The target surface covered by this minibinder is made of a short helix near the N-terminus, the loops on either side of it, and two loops from further along the chain. It offers isoleucine, valine and phenylalanine side chains among polar and charged neighbours, and it belongs to a bacterial HIT domain-containing protein.

Target sequence: MTDERDCIFCQIAAGNFQTPFLVETDSVVAFDDVAPQAPTHVLIVPKRHLTSIAALTREHDALLGEILEAANEIATQRGIDDAGFRLLTNVGPDAGQTVFHLHWHLLGGRPLSALA

Starting binder, 70 residues: QRKISKKEFKQLIENLKFLARQFNKLGEKKISRRNAFMAKVLAKNPTPEIYRILKKEEKYYFKEFLKMTQ

Folding the sequences together gives this model.
């Protein structure tokens, strides 16, 4: 599919486009979506190039923990932890995945529409 | 007066080339050629003035590209 040189999220995570990060750890970045679908729409992205959750094994347990911790931290910062938020990741074209680098959408700040 | 480092010049050139490739894949041929041309201009004329102009262009097309992806 896409190697790291042609992957926009690899470029963003490397800091090549100077994206302001809400969270940055050694393994994870989080930043606002440029076309938000909700008052909070944040992308949470591992620095490693993994195509989707289908590429994960038990060696990625710590990475998944960091992603979930970042989601909760941002939800608290944005004041959406009590009212509720949606955290999702898409696998494959039928799910609407167009960037084949694992990323999670954190959505909130209003009542969200039905899933599918 | 802010200096523009050699690394910053190189990174902007590479970013413009990257955007040219991405827009080409999306079928946006005019935008692709514009970004490729801007990369060549900066490589041949690496001045702070040209850098600042082309950095604004790069920021614009970066956001436009991201709007077209999910």
């Amino acid at each position: 599919m896409t190697d790291e040189r042609d992957c926009i999220f690899c470029q963003i995570a490397a800091g090549n486009f100077q994206t302001p990060f809400l969270v940055e750890t050694d393994s994870v970045v989080a930043f606002d979506d440029v076309a938000p679908q909700a008052p909070t729409h944040v992308l949470i992205v591992p620095k490693r190039h993994l195509t989707s959750i289908a590429a994960l094994t038990r060696e990625h347990d710590a990475l998944l923990g960091e992603i979930l911790e970042a989601a909760n931290e941002i939800a608290t910062q944005r004041g959406i932890d009590d009212a509720g938020f949606r955290l999702l990741t898409n696998v494959g074209p039928d799910a609407g995945q167009t960037v084949f680098h694992l990323h999670w959408h954190l959505l909130g700040g209003r009542p969200l529409s039905a899933l599918a | 007066q802010r200096k523009i480092s050699k690394k910053e010049f190189k990174q902007l050139i590479e970013n413009l080339k990257f955007l040219a490739r991405q827009f080409n894949k999306l079928g946006e041929k005019k935008i692709s050629r514009r970004n490729a041309f801007m990369a060549k201009v900066l490589a041949k004329n690496p001045t702070p003035e040209i850098y600042r102009i082309l950095k604004k262009e790069e920021k614009y097309y970066f956001k436009e590209f991201l709007k077209m992806t999910q």

All the structures and outcomes here come from computation, and none has been measured in an experiment.

The binder meets the target with its first and third helices. From helix 1, F18 lies against the target's D6, C7, I8, Q11 and F17, while R21 and K25 form salt bridges with target D6. From helix 3, F62, F65 and L66 gather around target I8, and the binder's tail reaches target T98 and V99. Each step mutates the template, meaning the best design so far, and is compared with it.

What happens with N15→F and E58→V?

Result: A large predicted loss. In the template, the binder's N15 hydrogen-bonds to the backbone of target N16, and both N15 and E58 touch target F17. Phenylalanine cannot make that side-chain hydrogen bond, and valine has less reach than glutamate. The variant cannot be placed reliably on the target, however, so these are only possible causes. The starting design remains the template.

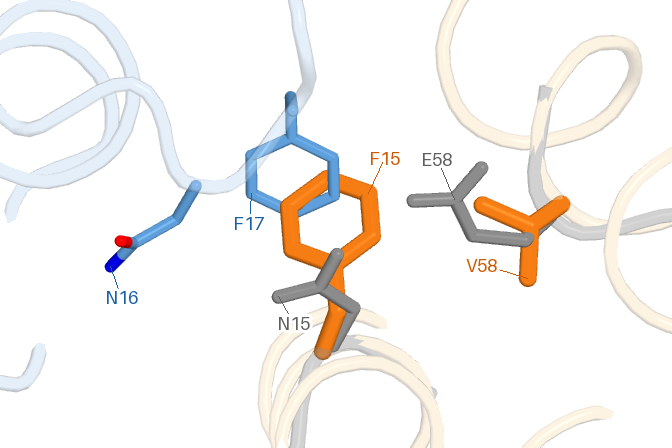
N15→F and E58→V overlaid on the earlier pose near target N16 and F17, with old side chains in gray, new ones in orange and target residues in blue. Only one of the repeated predictions is pictured each time, with dashes for its possible hydrogen bonds; the text counts only contacts that most of the models share.

How does the binder respond to Q22→M and K59→R?

Result: This variant is expected to be a much weaker binder. Q22, on helix 1, only grazes target D6, and K59, on helix 3, has no lasting contact. Neither replacement engages the target, and the binder settles in a different pose. The local contacts do not explain that shift, and the pair is set aside.

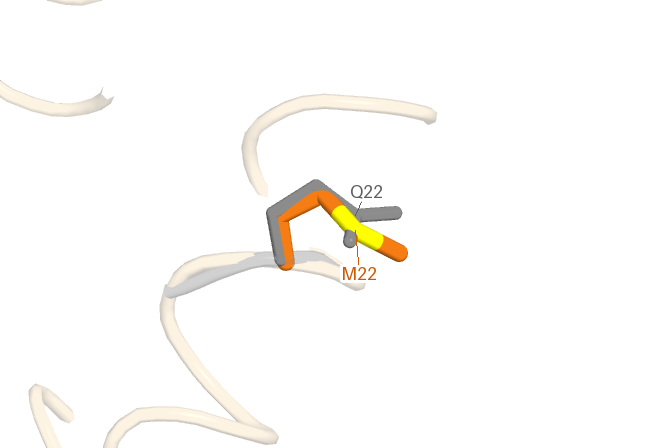
Q22→M with the old binder overlaid on the new pose, where no target residue is near enough to draw.

What do V41→K and F62→Y do?

Result: Predicted binding is improved. Y62 keeps the phenylalanine's contacts with the target's I8, I12 and F17, and adds a hydrogen bond to target T19. Tyrosine plausibly suits a hydrophobic patch with a polar rim, since its ring can cover the patch while its hydroxyl reaches the edge. Nearby, the binder's L66 loses contact with target I8. Position 41, on helix 2, stays off the interface, but an indirect contribution cannot be excluded. Both mutations enter the template.

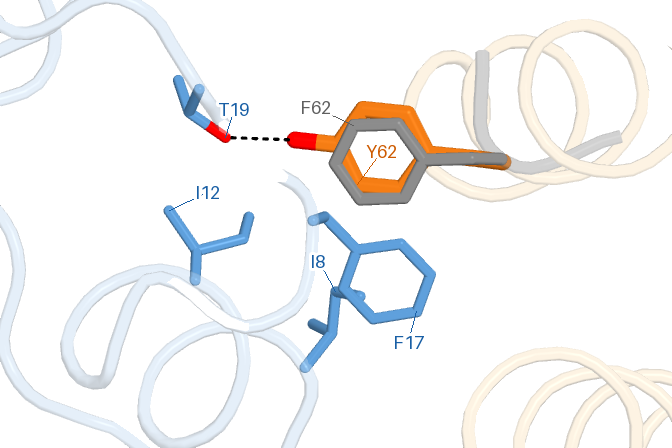
F62→Y among the target's I8, I12, F17 and T19.

How do N15→E and F65→L fare?

Result: The pair is predicted to be very damaging. E15 gives up the asparagine's hydrogen bond to the backbone of target N16, though it still touches the loop and bonds to the target's F17 backbone and Q18. The binder's Q11 also gains a hydrogen bond to target N16. On helix 3, L65 only skims target I8, where the phenylalanine sat firmly, and L66 regains contact there. The new polar contacts evidently do not make up for what is lost, which may be the ring at 65, the asparagine at 15, or both. Neither mutation is kept.

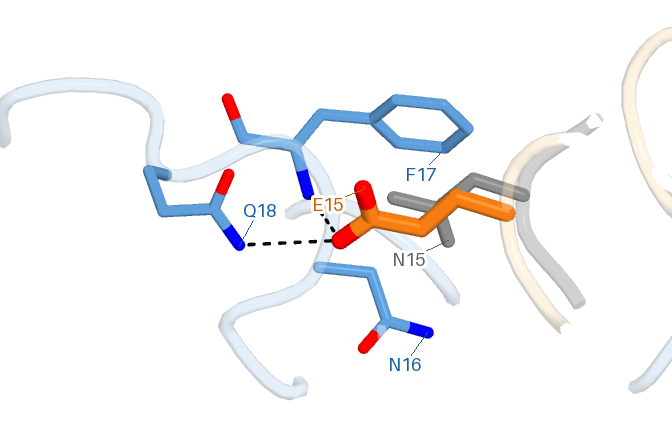
N15→E beside the target's N16, F17 and Q18.

What comes of combining Q22→M with T69→I?

Result: A predicted gain. M22 now rests against target D6, which the glutamine hardly reached, and the binder's R21 picks up contact with target R5. At the end of helix 3, I69 keeps the contact with target V99 and adds a backbone hydrogen bond to target T98. Isoleucine is a natural hydrophobic partner for valine and may help seat the end of the helix. The credit cannot be divided, but Q22→M, part of the loss in step 2, is evidently acceptable in this setting. Both mutations are carried forward.

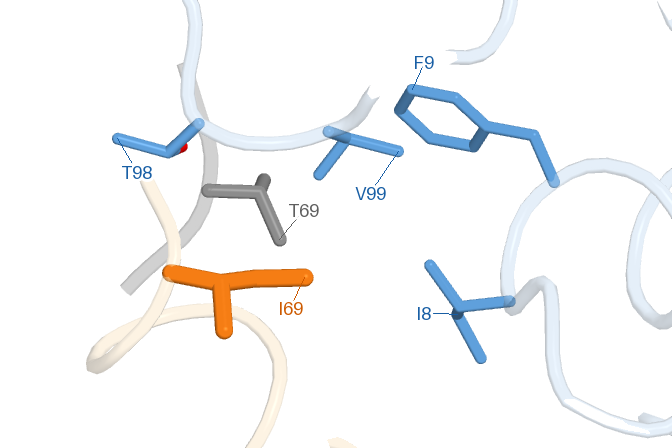
T69→I with the target's I8, F9, T98 and V99.

What is the effect of F65→I and Q70→Y?

Result: Predicted binding is reduced. Like leucine before it, I65 makes only glancing contact with target I8. The binder's terminal Q70, which hydrogen-bonds to target D33 in the template, becomes a tyrosine that lies against target T98 and makes backbone hydrogen bonds with T98 and H103. The tail rearranges around it: M68 takes over I69's backbone bond to target T98, and I69 reaches target F9 and H103. This second loss with an aliphatic residue at 65 suggests that a ring serves better there, although neither mutation was tested alone. The template stays as it is.

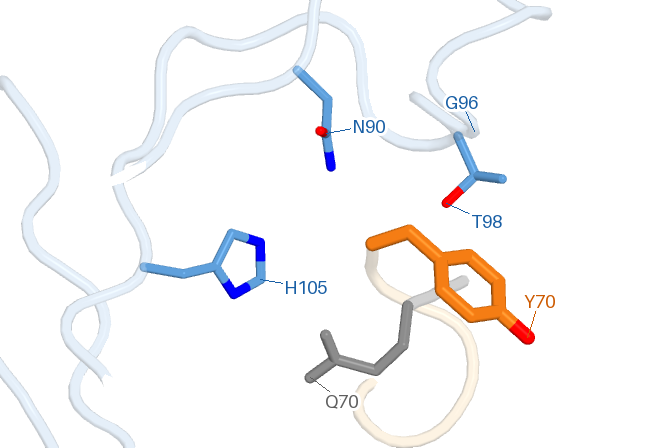
Q70→Y with the old binder overlaid on the new pose, near the target's N90, G96, T98 and H105.

What about K25→R and K63→R?

Result: Predicted binding is essentially unchanged. Although the charge is conserved, R25 loses the lysine's salt bridge with target D6 and merely brushes target T2 and D6. The binder's R21 also slips away from target R5. On helix 3, R63 leans on target V34 more fully than the lysine did. These changes may cancel, or each may matter little. The template keeps its lysines.

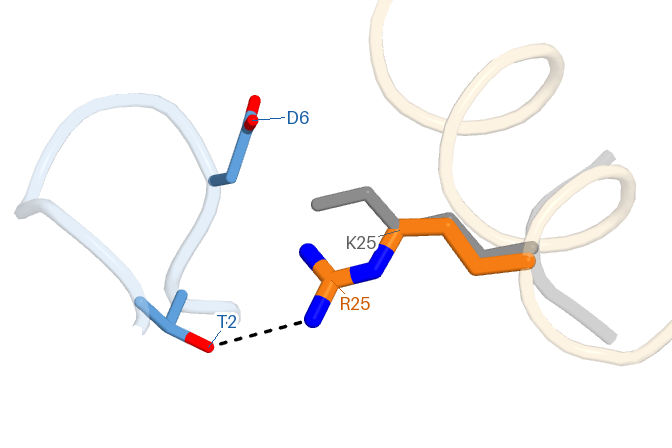
K25→R near the target's T2 and D6.

How does the design take Q11→K and M22→F?

Result: The variant is expected to bind far more weakly. In the template, the binder's Q11 sits against target N16 and M22 against target D6. One mutation adds a positive charge, and the other replaces a flexible chain with a rigid ring. No dependable pose emerges, so contacts cannot show which is responsible. Both are dropped.

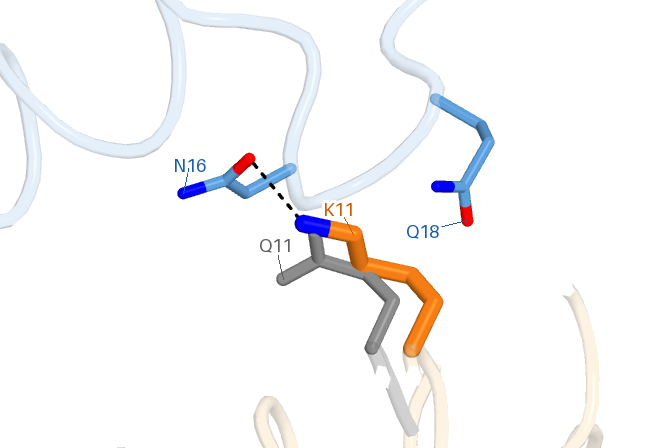
Q11→K near the target's N16 and Q18.

What changes with Y62→H and K63→H?

Result: The two histidines are predicted to be tolerated, with about the same outcome as the template. H62 still covers the target's I8, I12 and F17, but lacks the hydrogen bond to target T19. H63 makes firmer contact with target V34 than the lysine. Unless that contact is compensating, a flat ring at 62 seems to matter more than the bond to T19. With no clear gain, the template is retained.

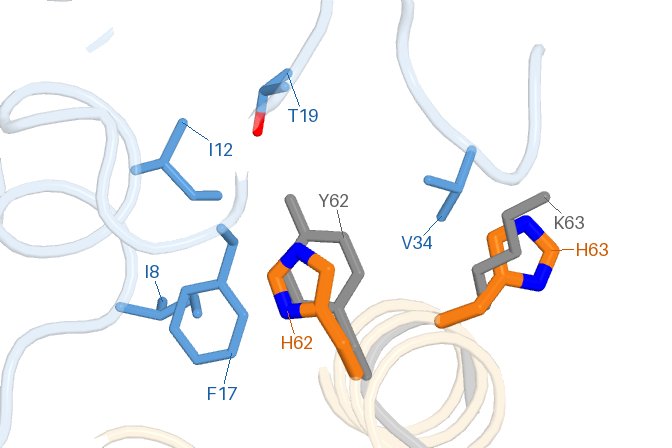
Y62→H and K63→H with the target's I8, I12, F17, T19 and V34.

Where do N15→V and L66→W lead?

Result: To a predicted loss. V15 touches the target's N16 and F17 but cannot hydrogen-bond to the N16 backbone. W66 extends beyond the leucine's partners, target I8 and V34, to reach F9, D33 and L43, with a hydrogen bond to D33. Elsewhere, the binder's Q11 and Y51 gain hydrogen bonds, but helix 3 loses its links from K55 to target Q18, from E58 to target F17 and from Y62 to target T19. The bulky tryptophan may win its own contacts by displacing the rest of the helix, and the missing asparagine could also contribute. Neither mutation is adopted.

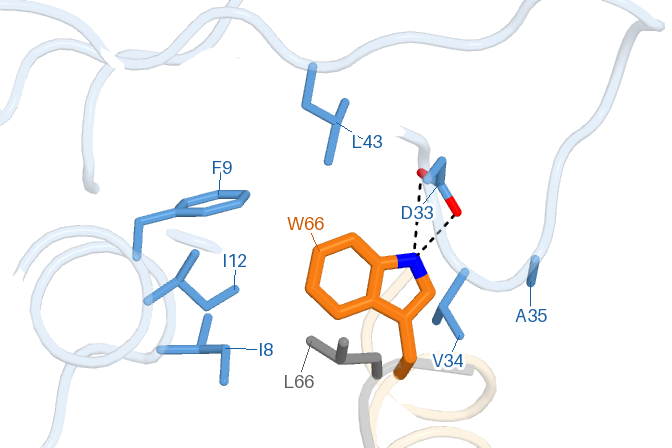
L66→W among the target's I8, F9, I12, D33, V34, A35 and L43.

How does K59→R work alongside F65→Y?

Result: The combination is predicted to be advantageous. Where the lysine had no stable partner, R59 hydrogen-bonds to the backbone of target F17, a job that suits arginine's long reach and hydrogen-donating tip. Y65 keeps an aromatic ring against target I8. The new bond is the most visible explanation, though the tyrosine may share the credit. K59→R made no such bond in step 2, so its effect appears to depend on the surrounding design. Both mutations join the template.

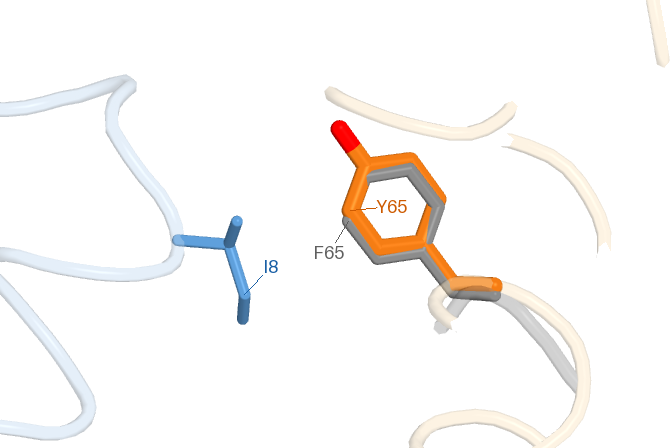
F65→Y against target I8.

What follows from M22→R and L66→N?

Result: Predicted binding is sharply reduced. The binder adopts another pose, in which neither new residue holds on to the target. M22's contact with target D6 is gone, and arginine forms no salt bridge in its place. L66's contacts with target I8 and V34 also disappear, and a small polar asparagine is probably a poor match for those hydrophobic side chains. The variant is discarded.

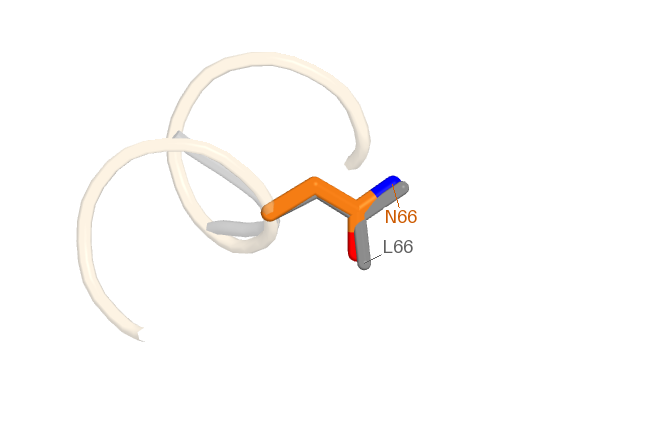
L66→N with the old binder overlaid on the new pose, where no target residue lies within drawing range.

What do F18→H and R59→I bring?

Result: A large predicted loss. The binder's F18 spans the target's D6, C7, I8, Q11 and F17, whereas H18 keeps only Q11, to which it hydrogen-bonds. I59 loses the arginine's bond to the target F17 backbone. New contacts from M22 to target I8 and from L66 to target I12 do not rescue the design. Histidine preserved the contacts of the ring at 62, but at 18 it seems too small or too polar. The template keeps F18 and R59.

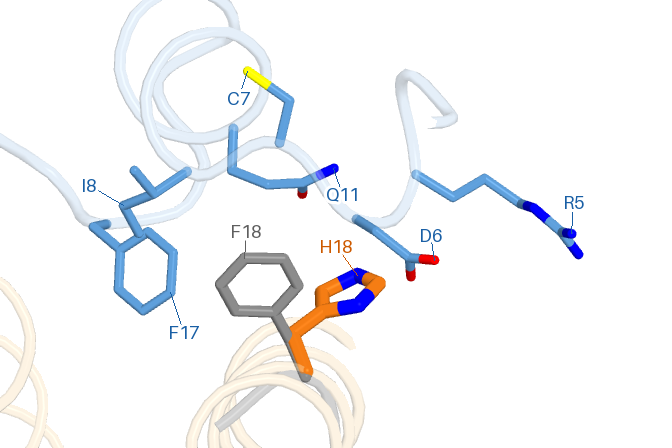
F18→H with the target's R5, D6, C7, I8, Q11 and F17.

How do L66→M and I69→L compare with the template?

Result: The pair is predicted to be roughly neutral. M66 holds target I8 and V34 and also reaches I12. L69 reproduces the isoleucine's contact with target V99 and its backbone bond to target T98. The binder's Y62 loses its hydrogen bond to target T19, again with little apparent cost. Both positions seem to accept a hydrophobic side chain of similar size, but the template is not replaced.

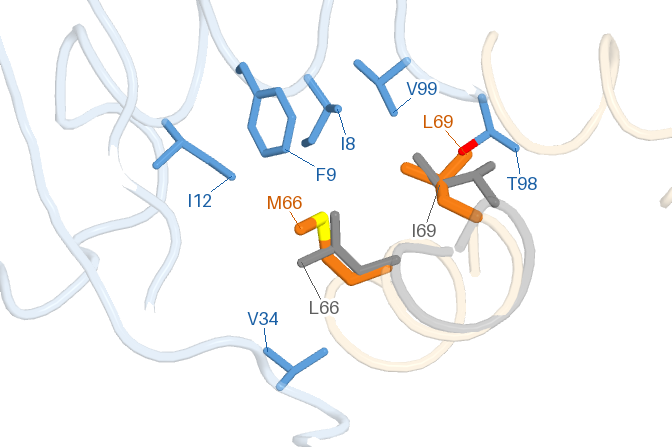
L66→M and I69→L with the target's I8, F9, I12, V34, T98 and V99.

What happens with K55→N and Y62→L?

Result: A much weaker binder is expected. In the template, K55 hydrogen-bonds to target Q18, and Y62 covers the target's I8, I12 and F17. The shorter asparagine may fall short of Q18, and leucine lacks the flat face shared by phenylalanine, tyrosine and histidine. Both ideas are tentative, because the variant's position on the target is uncertain. It is not taken forward.

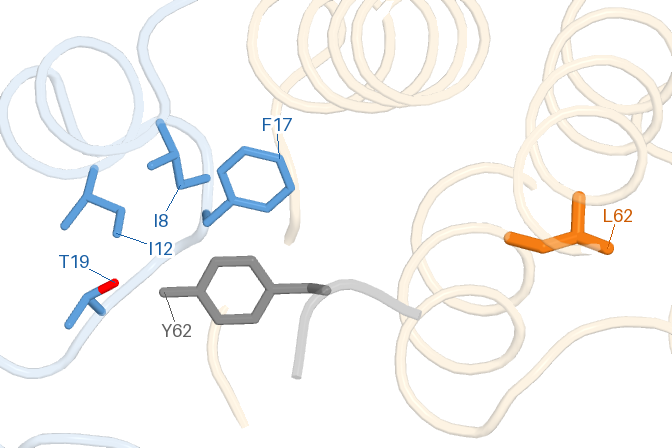
Y62→L overlaid on the earlier pose, with the target's I8, I12, F17 and T19.

And how do F18→Y and L19→G turn out?

Result: They are predicted to be highly damaging. Y18 retains most of the phenylalanine's contacts, losing target C7, and adds hydrogen bonds to the backbone of target D6 and I8. G19 gives up the leucine's contact with target F17, and the binder's R59 loses its bond to that residue's backbone. Glycine also tends to destabilise helices. A weakened hold on F17 is a plausible cause, though the added hydroxyl cannot be cleared of blame. The template is unchanged.

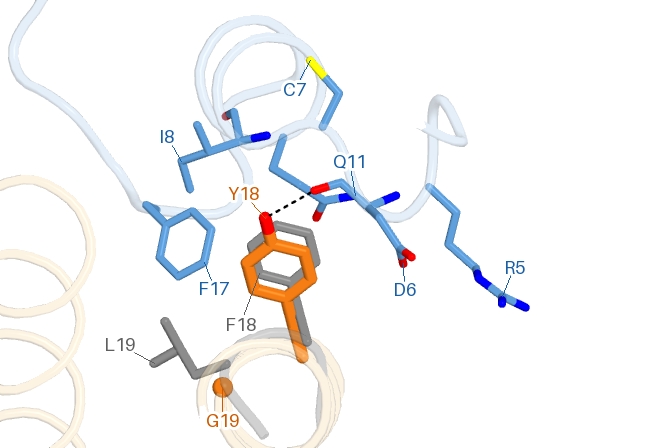
F18→Y and L19→G with the target's R5, D6, C7, I8, Q11 and F17.

The best design overall is the template from step 11, carrying Q22→M, V41→K, K59→R, F62→Y, F65→Y and T69→I. Its interface is modelled with confidence, and it is expected to be a much stronger binder than the starting design.

Final binder: QRKISKKEFKQLIENLKFLARMFNKLGEKKISRRNAFMAKKLAKNPTPEIYRILKKEERYYYKEYLKMIQ

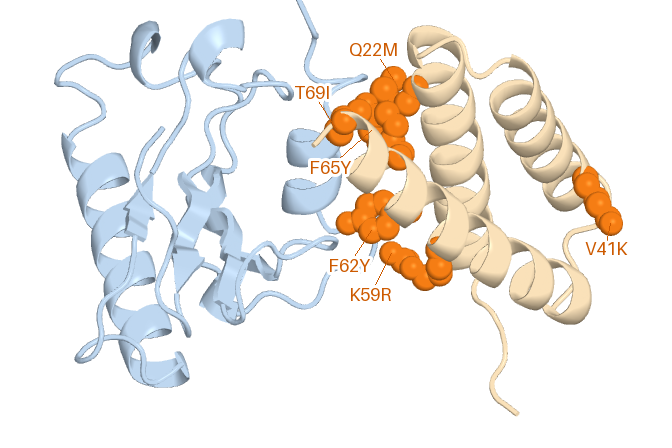
The whole final complex, with the target in pale blue, the binder in pale orange and the side chains that differ from the start as orange spheres.

Against this target, the predictions favor a binder that covers I8, I12 and F17 with hydrophobic side chains, though every lesson here comes from paired mutations. On the binder, that means phenylalanine at 18 with leucine beside it at 19, aromatic rings at 62 and 65, and a medium-sized hydrophobic residue, leucine or methionine, at 66. Isoleucine or leucine at 69 suits target V99, and methionine at 22 fits beside target D6.

Around that core, the predictions favor polar side chains that reach the target's loops: N15 to the N16 backbone, R59 to the F17 backbone, K55 to Q18 and R21 to D6. Binder positions 25 and 63 look more forgiving. The changes to avoid are those that accompanied predicted losses: replacing N15, swapping the rings at 62 or 65 for aliphatic chains, putting histidine at 18 or glycine at 19, and making 66 polar or very bulky. Extra hydrogen bonds appear in several variants with reduced predicted binding, so they seem worth adding only when the existing contacts around target I8 and F17 survive.